Client: The target is Hypoxic response protein 1, and the binder is a nanobody.
Target sequence: MSAVREFMTTNAQCIEEDKTLQEAARLMRDMDCGSLPICGHDGKLTGFITDRDIVVKCLAEGKDAREVRASELATGKPYWVDADANVDEAVTMMEEHQVRRLPVISDHKLVGIISQGDIARNHYAEQRLGEMVEHISAKEHMSH
Starting nanobody: EVQLVESGGGLVQAGGSLRLSCVASGITFGGNIIAWYRQPPGNERDWVATILRGRIFYADSVKGRFTVSRDNAKNTLYLQMNSLEPEDTATYYCWDLINAIWGQGTLVTVSS

This is the structural model for those sequences.
Amino acid sequence: MSAVREFMTTNAQCIEEDKTLQEAARLMRDMDCGSLPICGHDGKLTGFITDRDIVVKCLAEGKDAREVRASELATGKPYWVDADANVDEAVTMMEEHQVRRLPVISDHKLVGIISQGDIARNHYAEQRLGEMVEHISAKEHMSH
Amino acid sequence: EVQLVESGGGLVQAGGSLRLSCVASGITFGGNIIAWYRQPPGNERDWVATILRGRIFYADSVKGRFTVSRDNAKNTLYLQMNSLEPEDTATYYCWDLINAIWGQGTLVTVSS
């Protein structure tokens, strides 16, 4: 059994709930990523925001990214996996929810991020990751 | 200093085509979120399209008629506008989200 913590990228950063979408976009650029976890005052995961959310829910709605807070765009309950869960659970969850990255939680705190790239570096997951990427890519072609 | 300069606007008859350009200095387009907006006369500014990490998003009102592209060597973003309608009449702006910088705009007038 291979645990998620063995694949994940540690030192995950989250955006605070009260930070603006402009600040979120800047952090995404600096980290070269398309999504960030949102953390509350106590450091717990409260949401997840993507660069697509900024475009669709802020720009397309005529809102000002300098005035809209990350918490205002958090959609639904965030998807996450436990650090000690089997990595297969992360692969399944990425496919089921059509996401490429998942927050990793241990003891109610964000401890990392697991991504398609993290899993692909492991031979064990190559076949399942290939199937997942094909499914997500097909969905994105239809949606974008 | 970051600057965005739009050009290519003008008068065109309904059904016609026009290509707008947005030339940037002080940034590169590859890492930033850059958008086209338009402001119809007497109305508020409306989102038109955004390029984001190689993906392009369009407002429903322009989807299928407008196409965004870019030339990284010239640091230029383009908006190709086809099948223009009088409702497309507006001043068109290029906007950089991260730096919060607008261009000065280029006027497009579509006559019936």
């Amino acid at each position: 059994m291979s645990a998620v913590r063995e694949f994940m990228t540690t030192n995950a950063q989250c955006i605070e709930e009260d930070k603006t979408l402009q600040e979120a976009a800047r952090l995404m650029r600096d980290m070269d990523c398309g999504s960030l976890p949102i953390c509350g005052h106590d450091g717990k995961l409260t949401g997840f925001i993507t660069d697509r959310d900024i475009v669709v829910k802020c720009l397309a709605e005529g809102k000002d990214a300098r005035e809209v807070r990350a918490s205002e765009l958090a959609t639904g309950k965030p998807y996450w996996v436990d650090a000690d869960a089997n990595v297969d659970e992360a692969v399944t969850m990425m496919e089921e929810h059509q996401v490429r990255r998942l927050p990793v939680i241990s003891d109610h705190k964000l401890v990392g991020i697991i991504s398609q790239g993290d899993i692909a570096r492991n031979h064990y997951a190559e076949q399942r990751l290939g199937e997942m990427v094909e499914h997500i890519s097909a969905k994105e072609h239809m949606s974008h | 200093e970051v600057q965005l300069v739009e050009s290519g606007g003008g008068l065109v008859q309904a059904g016609g085509s026009l290509r707008l350009s947005c030339v940037a200095s002080g940034i590169t387009f590859g890492g930033n979120i850059i958008a086209w907006y338009r402001q119809p006369p007497g109305n508020e500014r409306d989102w038109v399209a955004t390029i984001l990490r190689g993906r392009i998003f369009y407002a429903d009102s322009v989807k299928g008629r407008f196409t965004v592209s870019r030339d990284n060597a010239k640091n230029t973003l383009y908006l190709q506008m086809n099948s223009l309608e009088p409702e497309d009449t507006a001043t068109y702006y290029c906007w950089d989200l991260i730096n919060a910088i607008w261009g000065q705009g280029t006027l497009v007038t579509v006559s019936s």
Where is the site?

Consultant: It covers the target's helical stretches from L21 to R29 and from D51 to A60, plus loop residues D32 to G34, A65 and R66. Numbering runs sequentially along each chain, with no antibody scheme. Every structure and binding change here is a computational prediction, not an observation.

Client: Each step starts from the baseline, the best design so far. Binder R53, in CDR2, forms a salt bridge with target D32 and rests against C33. What's the verdict on R53->H?

Consultant: Unfavourable, with weaker predicted binding. The variant has no reliable pose, so its contacts are unknown. Histidine is shorter and mostly uncharged, so it probably cannot keep the salt bridge.

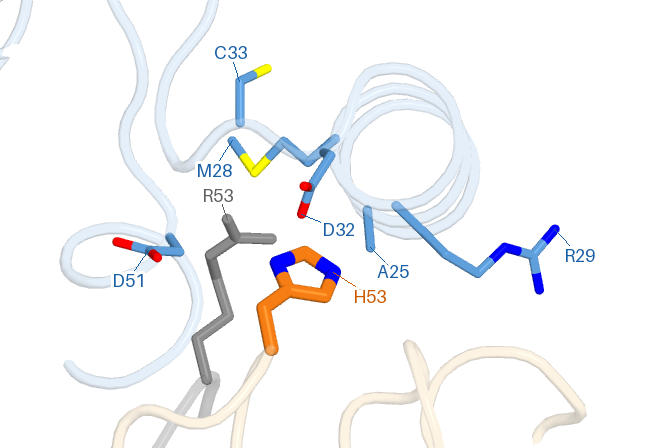
R53->H beside target D32 and C33, with the old side chain gray, the new one orange and target residues blue. Here and below, any dashes link polar atoms that lie close in one sampled model; the text counts only contacts that most of the models share.

Client: In CDR3, binder L97 lies against target Q22, L59 and A65, while binder A100 grazes Q22 and R66. Does L97->F with A100->L improve binding, or is it a liability?

Consultant: It's predicted to be a serious liability, and no trustworthy pose emerges. Both substitutions add bulk near target Q22, so crowding is plausible, but neither can be singled out.

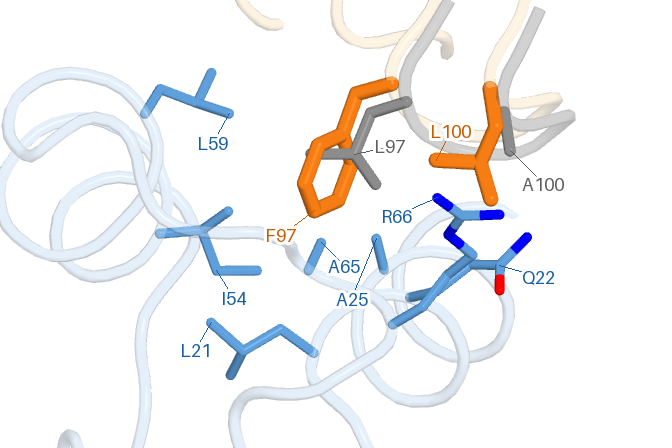
L97->F and A100->L, with target Q22, L59, A65 and R66.

Client: Take the same leucine, against target Q22, L59 and A65. Is L97->I alone a gain or a loss?

Consultant: Seemingly neither; a wash in the model, so the leucine stays. Isoleucine keeps target A65, trades L59 for A25 and makes a backbone hydrogen bond to Q22. An aliphatic side chain of the same size apparently serves about as well.

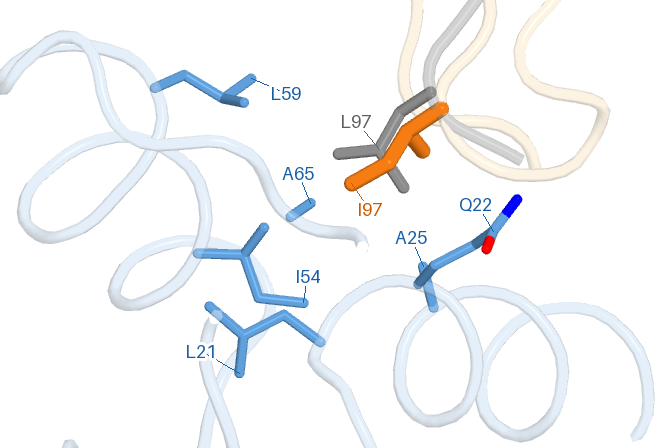
L97->I among target Q22, A25, L59 and A65.

Client: Binder R53 pairs with target D32. Binder I98, in CDR3, meets A25, R26 and R29, and its backbone hydrogen-bonds to Q22 and R26. Does R53->V with I98->G give the target a stronger partner?

Consultant: No, a far weaker one by prediction, with no dependable pose. Valine cannot form a salt bridge, and glycine has no side chain to lay against the helix. Either loss, or both, could be responsible.

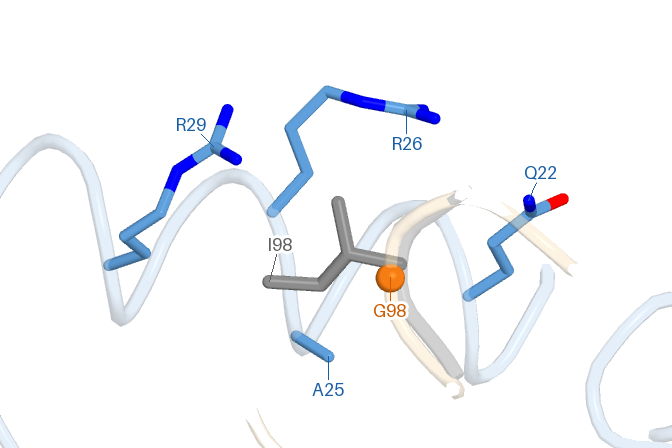
I98->G near target Q22, A25, R26 and R29, with the variant laid onto the earlier design's pose.

Client: Binder L52, in CDR2, sits against target D51. Claim: the L52->V variant binds better than the baseline. Agree or disagree?

Consultant: Agree, it is predicted to bind better and becomes the baseline. Valine still touches D51, and binder I33 now reaches target I54. The shorter side chain may let the neighbouring loops settle closer.

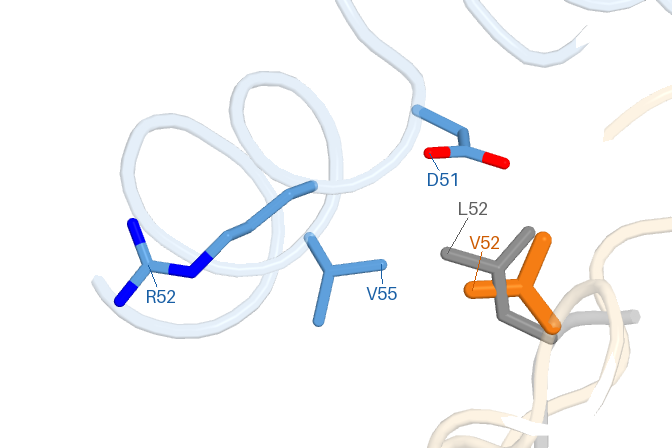
L52->V beside target D51, R52 and V55.

Client: Binder V52 now holds that contact with target D51. Weaker or stronger: the binder with V52->Y?

Consultant: Weaker, in the model, so valine stays. Tyrosine keeps D51 and hydrogen-bonds to the backbone of target M28 and C33, but binder F57 loses target V56. Of the three residues tried here the smallest does best, suggesting that fit matters more than extra hydrogen bonds.

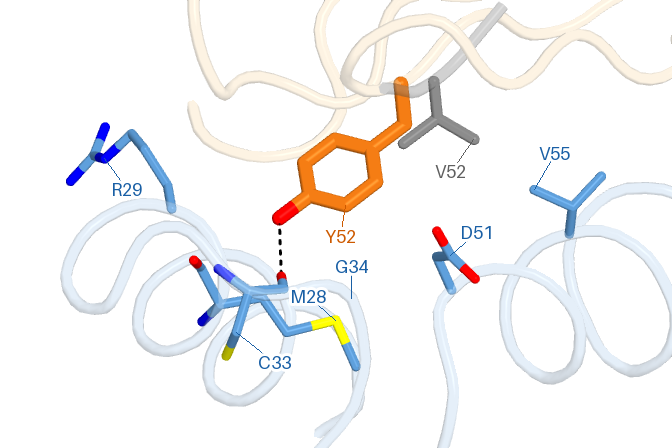
V52->Y with target M28, C33, D51 and V55.

Client: Binder G31, in CDR1, just brushes target R29. In this baseline, binder R53 lies against target D32 and C33, and holds D32 by both a salt bridge and a hydrogen bond to its backbone. What's the verdict on G31->D with R53->M?

Consultant: Unfavourable: computed binding weakens. Methionine keeps the packing but neither polar bond, and the new aspartate sits near the like charge of target D32. Binder I33 shifts from target I54 to A25, and binder F57 loses V56. Swapping attraction for repulsion probably hurts, though each substitution's share is unclear.

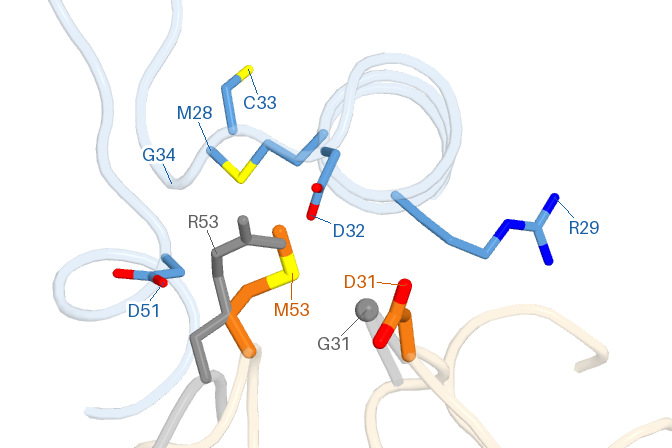
G31->D and R53->M near target R29, D32 and C33.

Client: Also in CDR1, binder N32 skims target R29, and binder I33 contacts target I54. Does N32->D with I33->R improve binding, or is it a liability?

Consultant: A major predicted liability, with no credible pose to inspect. Putting a charge against hydrophobic I54 could be costly, but the aspartate may contribute too.

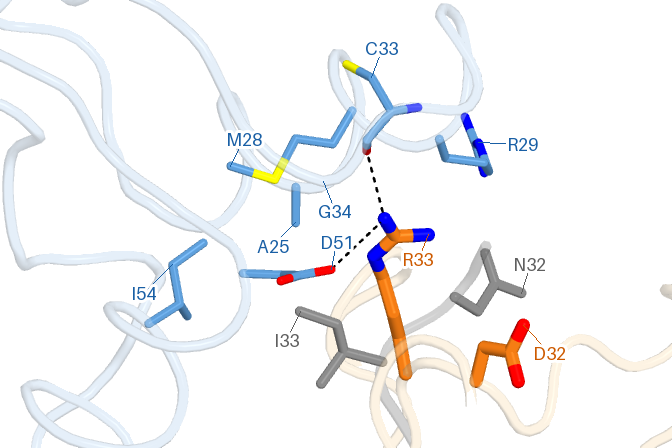
N32->D and I33->R, with target R29, D51 and I54.

Client: Binder A100 has only glancing contact with target Q22 and R66. Is A100->G a gain or a loss?

Consultant: Neither, as modelled, and the alanine stays. Glycine still grazes Q22, so the missing methyl group probably contributes little.

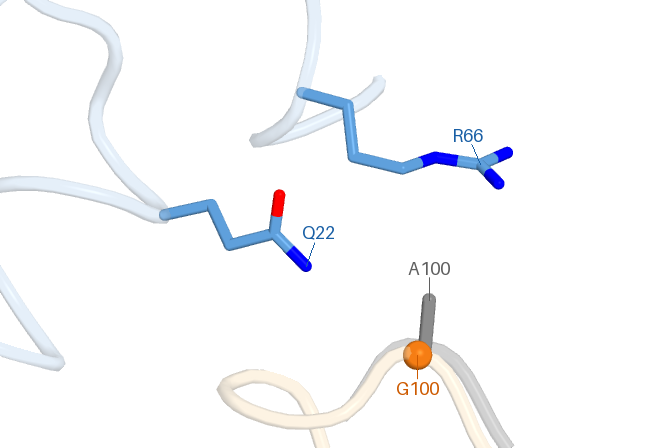
A100->G beside target Q22 and R66.

Client: Binder R53 has its salt bridge and hydrogen bond to target D32, and touches C33. Does R53->Y give the target a stronger partner?

Consultant: No, the prediction is a much weaker one. Tyrosine makes only faint contact with target M28, R29, C33, G34 and D51. This substitution comes alone, and it suggests that a neutral ring cannot replace the charge pairing with D32.

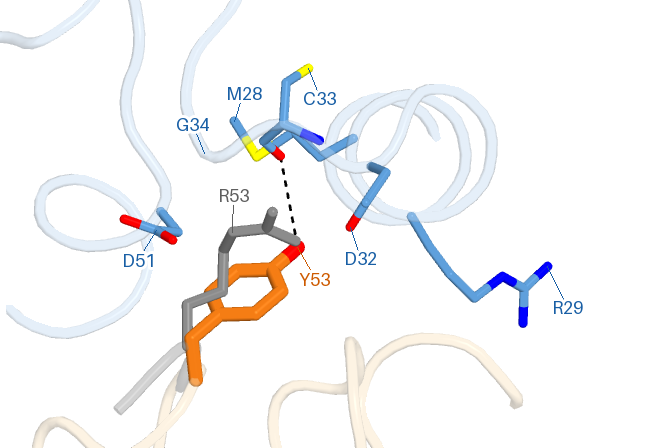
R53->Y among target M28, R29, D32, C33 and D51.

Client: Binder N32 only skims target R29. Claim: the N32->Y variant binds better than the baseline. Agree or disagree?

Consultant: Disagree; it's computed to be about equal, so the asparagine stays. Tyrosine lies against R29 and hydrogen-bonds to it. The contacts don't explain why that brings no gain.

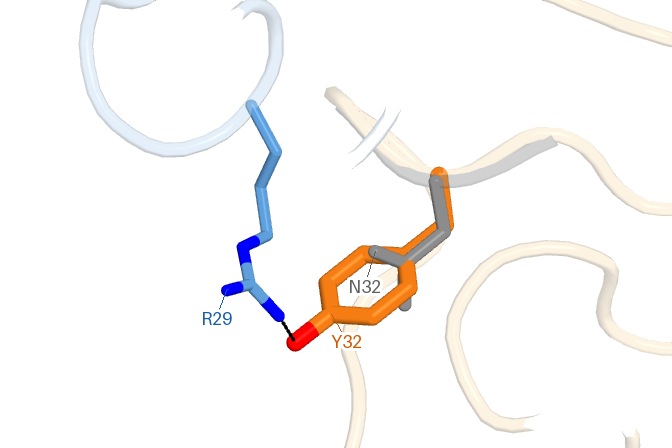
N32->Y beside target R29.

Client: Binder R53 grips target D32, while binder I98 covers A25, R26 and R29 and bonds through its backbone to Q22 and R26. Weaker or stronger: the binder with R53->Y and I98->V?

Consultant: Weaker, by prediction. Valine keeps the backbone bonds but loses target R29. Tyrosine now touches C33 and hydrogen-bonds to the backbone of M28 and C33, with no salt bridge. The drop is smaller than with R53->Y alone, perhaps because the ring sits differently, but that doesn't show that valine would help beside the arginine.

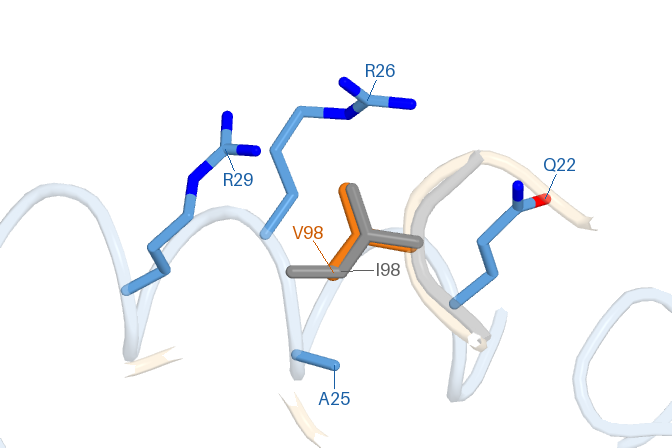
I98->V with target Q22, A25, R26 and R29.

Client: Again starting from binder R53, on target D32 and C33, what's the verdict on R53->F?

Consultant: Very unfavourable, with far weaker predicted binding. The ring lies against target M28, R29 and D51 instead. Binder V52 gains target V55, but binder I33 loses I54 and F57 loses V56. Hydrophobic contact seems a poor substitute for the bonds to D32.

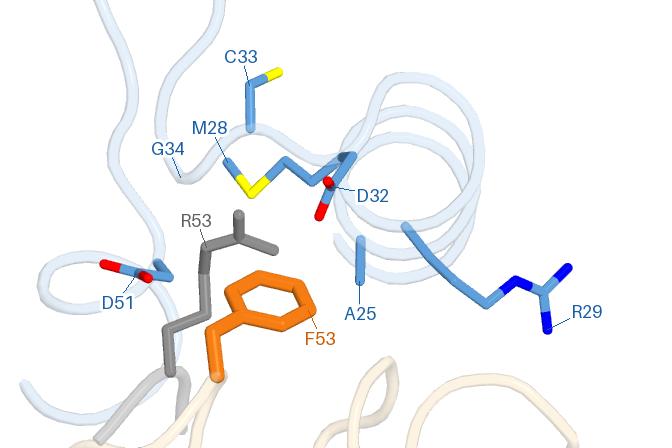
R53->F among target M28, R29, D32 and D51.

Client: Binder R55, in CDR2, forms a salt bridge with target D51. Does R55->E improve binding, or is it a liability?

Consultant: Neither; it's neutral in the model, and the arginine stays. Glutamate pairs with target R52 instead. With opposite charges side by side on the target, this position can apparently find a partner either way.

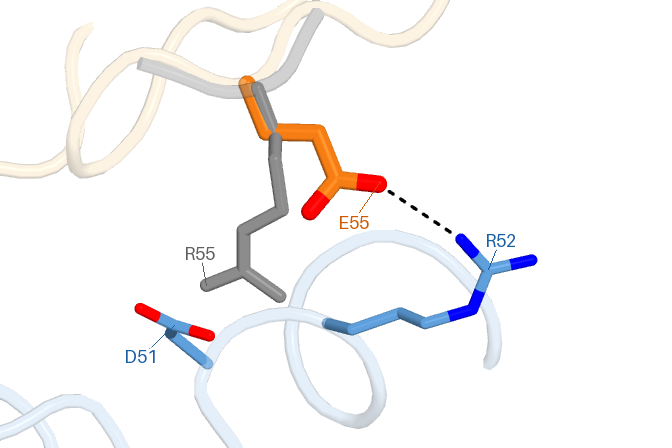
R55->E beside target D51 and R52.

Client: Binder I33 contacts target I54, and binder N99, in CDR3, grazes target Q22. Is I33->F with N99->S a gain or a loss?

Consultant: A predicted gain, and both substitutions enter the baseline. Phenylalanine spans target A25, D51, I54 and V55, while serine still only grazes Q22. The ring plausibly fills a largely hydrophobic patch between the helices, though neither substitution is tested alone.

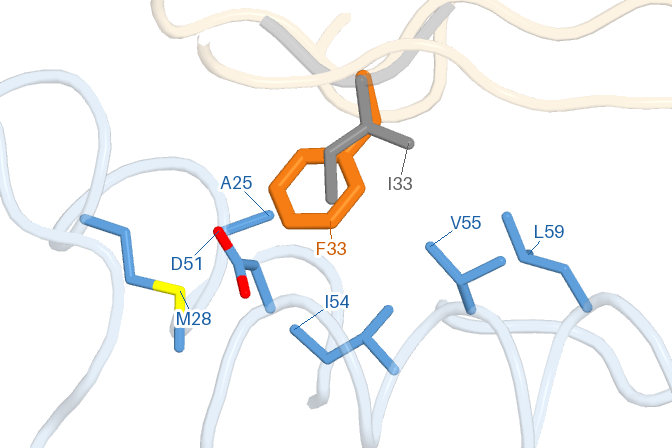
I33->F among target A25, D51, I54 and V55.

Client: Which design is best overall?

Consultant: The one carrying L52->V, I33->F and N99->S. It is predicted to bind far better than the starting nanobody, and its modelled interface is confident.
Final sequence: EVQLVESGGGLVQAGGSLRLSCVASGITFGGNFIAWYRQPPGNERDWVATIVRGRIFYADSVKGRFTVSRDNAKNTLYLQMNSLEPEDTATYYCWDLISAIWGQGTLVTVSS

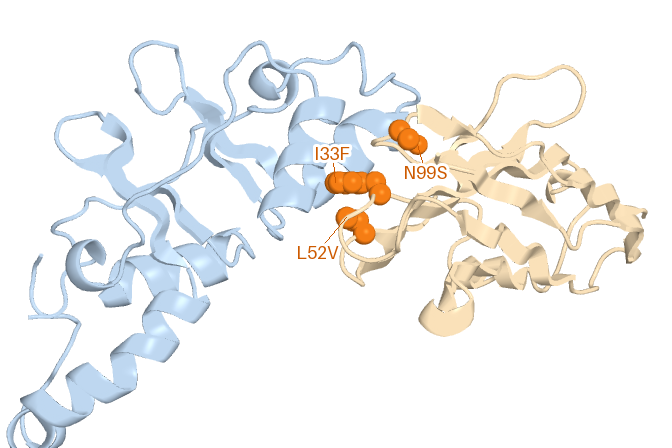
The whole final complex, with the target pale blue, the binder pale orange and side chains that differ from the start as orange spheres.

Client: What does this target want from a binder?

Consultant: The predictions favor arginine at binder position 53, paired with target D32; every variant lacking it fares worse. They favor a small hydrophobic residue at 52 and, with the caveat about its companion substitution, phenylalanine at 33. Leucine or isoleucine suits 97, and I98 supplies packing and backbone hydrogen bonds along the helix bearing target Q22 and R26. Binder W47, T50, F57 and W95, never varied, cover the mostly hydrophobic surface around target V55, L59 and A60.

There is some freedom elsewhere: 55 accepts arginine or glutamate, 32 asparagine or tyrosine, and 100 alanine or glycine. The predictions argue against replacing R53 or putting tyrosine at 52. More tentatively, since these come only from paired substitutions, they disfavor acidic residues at 31 and 32, arginine at 33, glycine at 98 and added bulk at 97 and 100.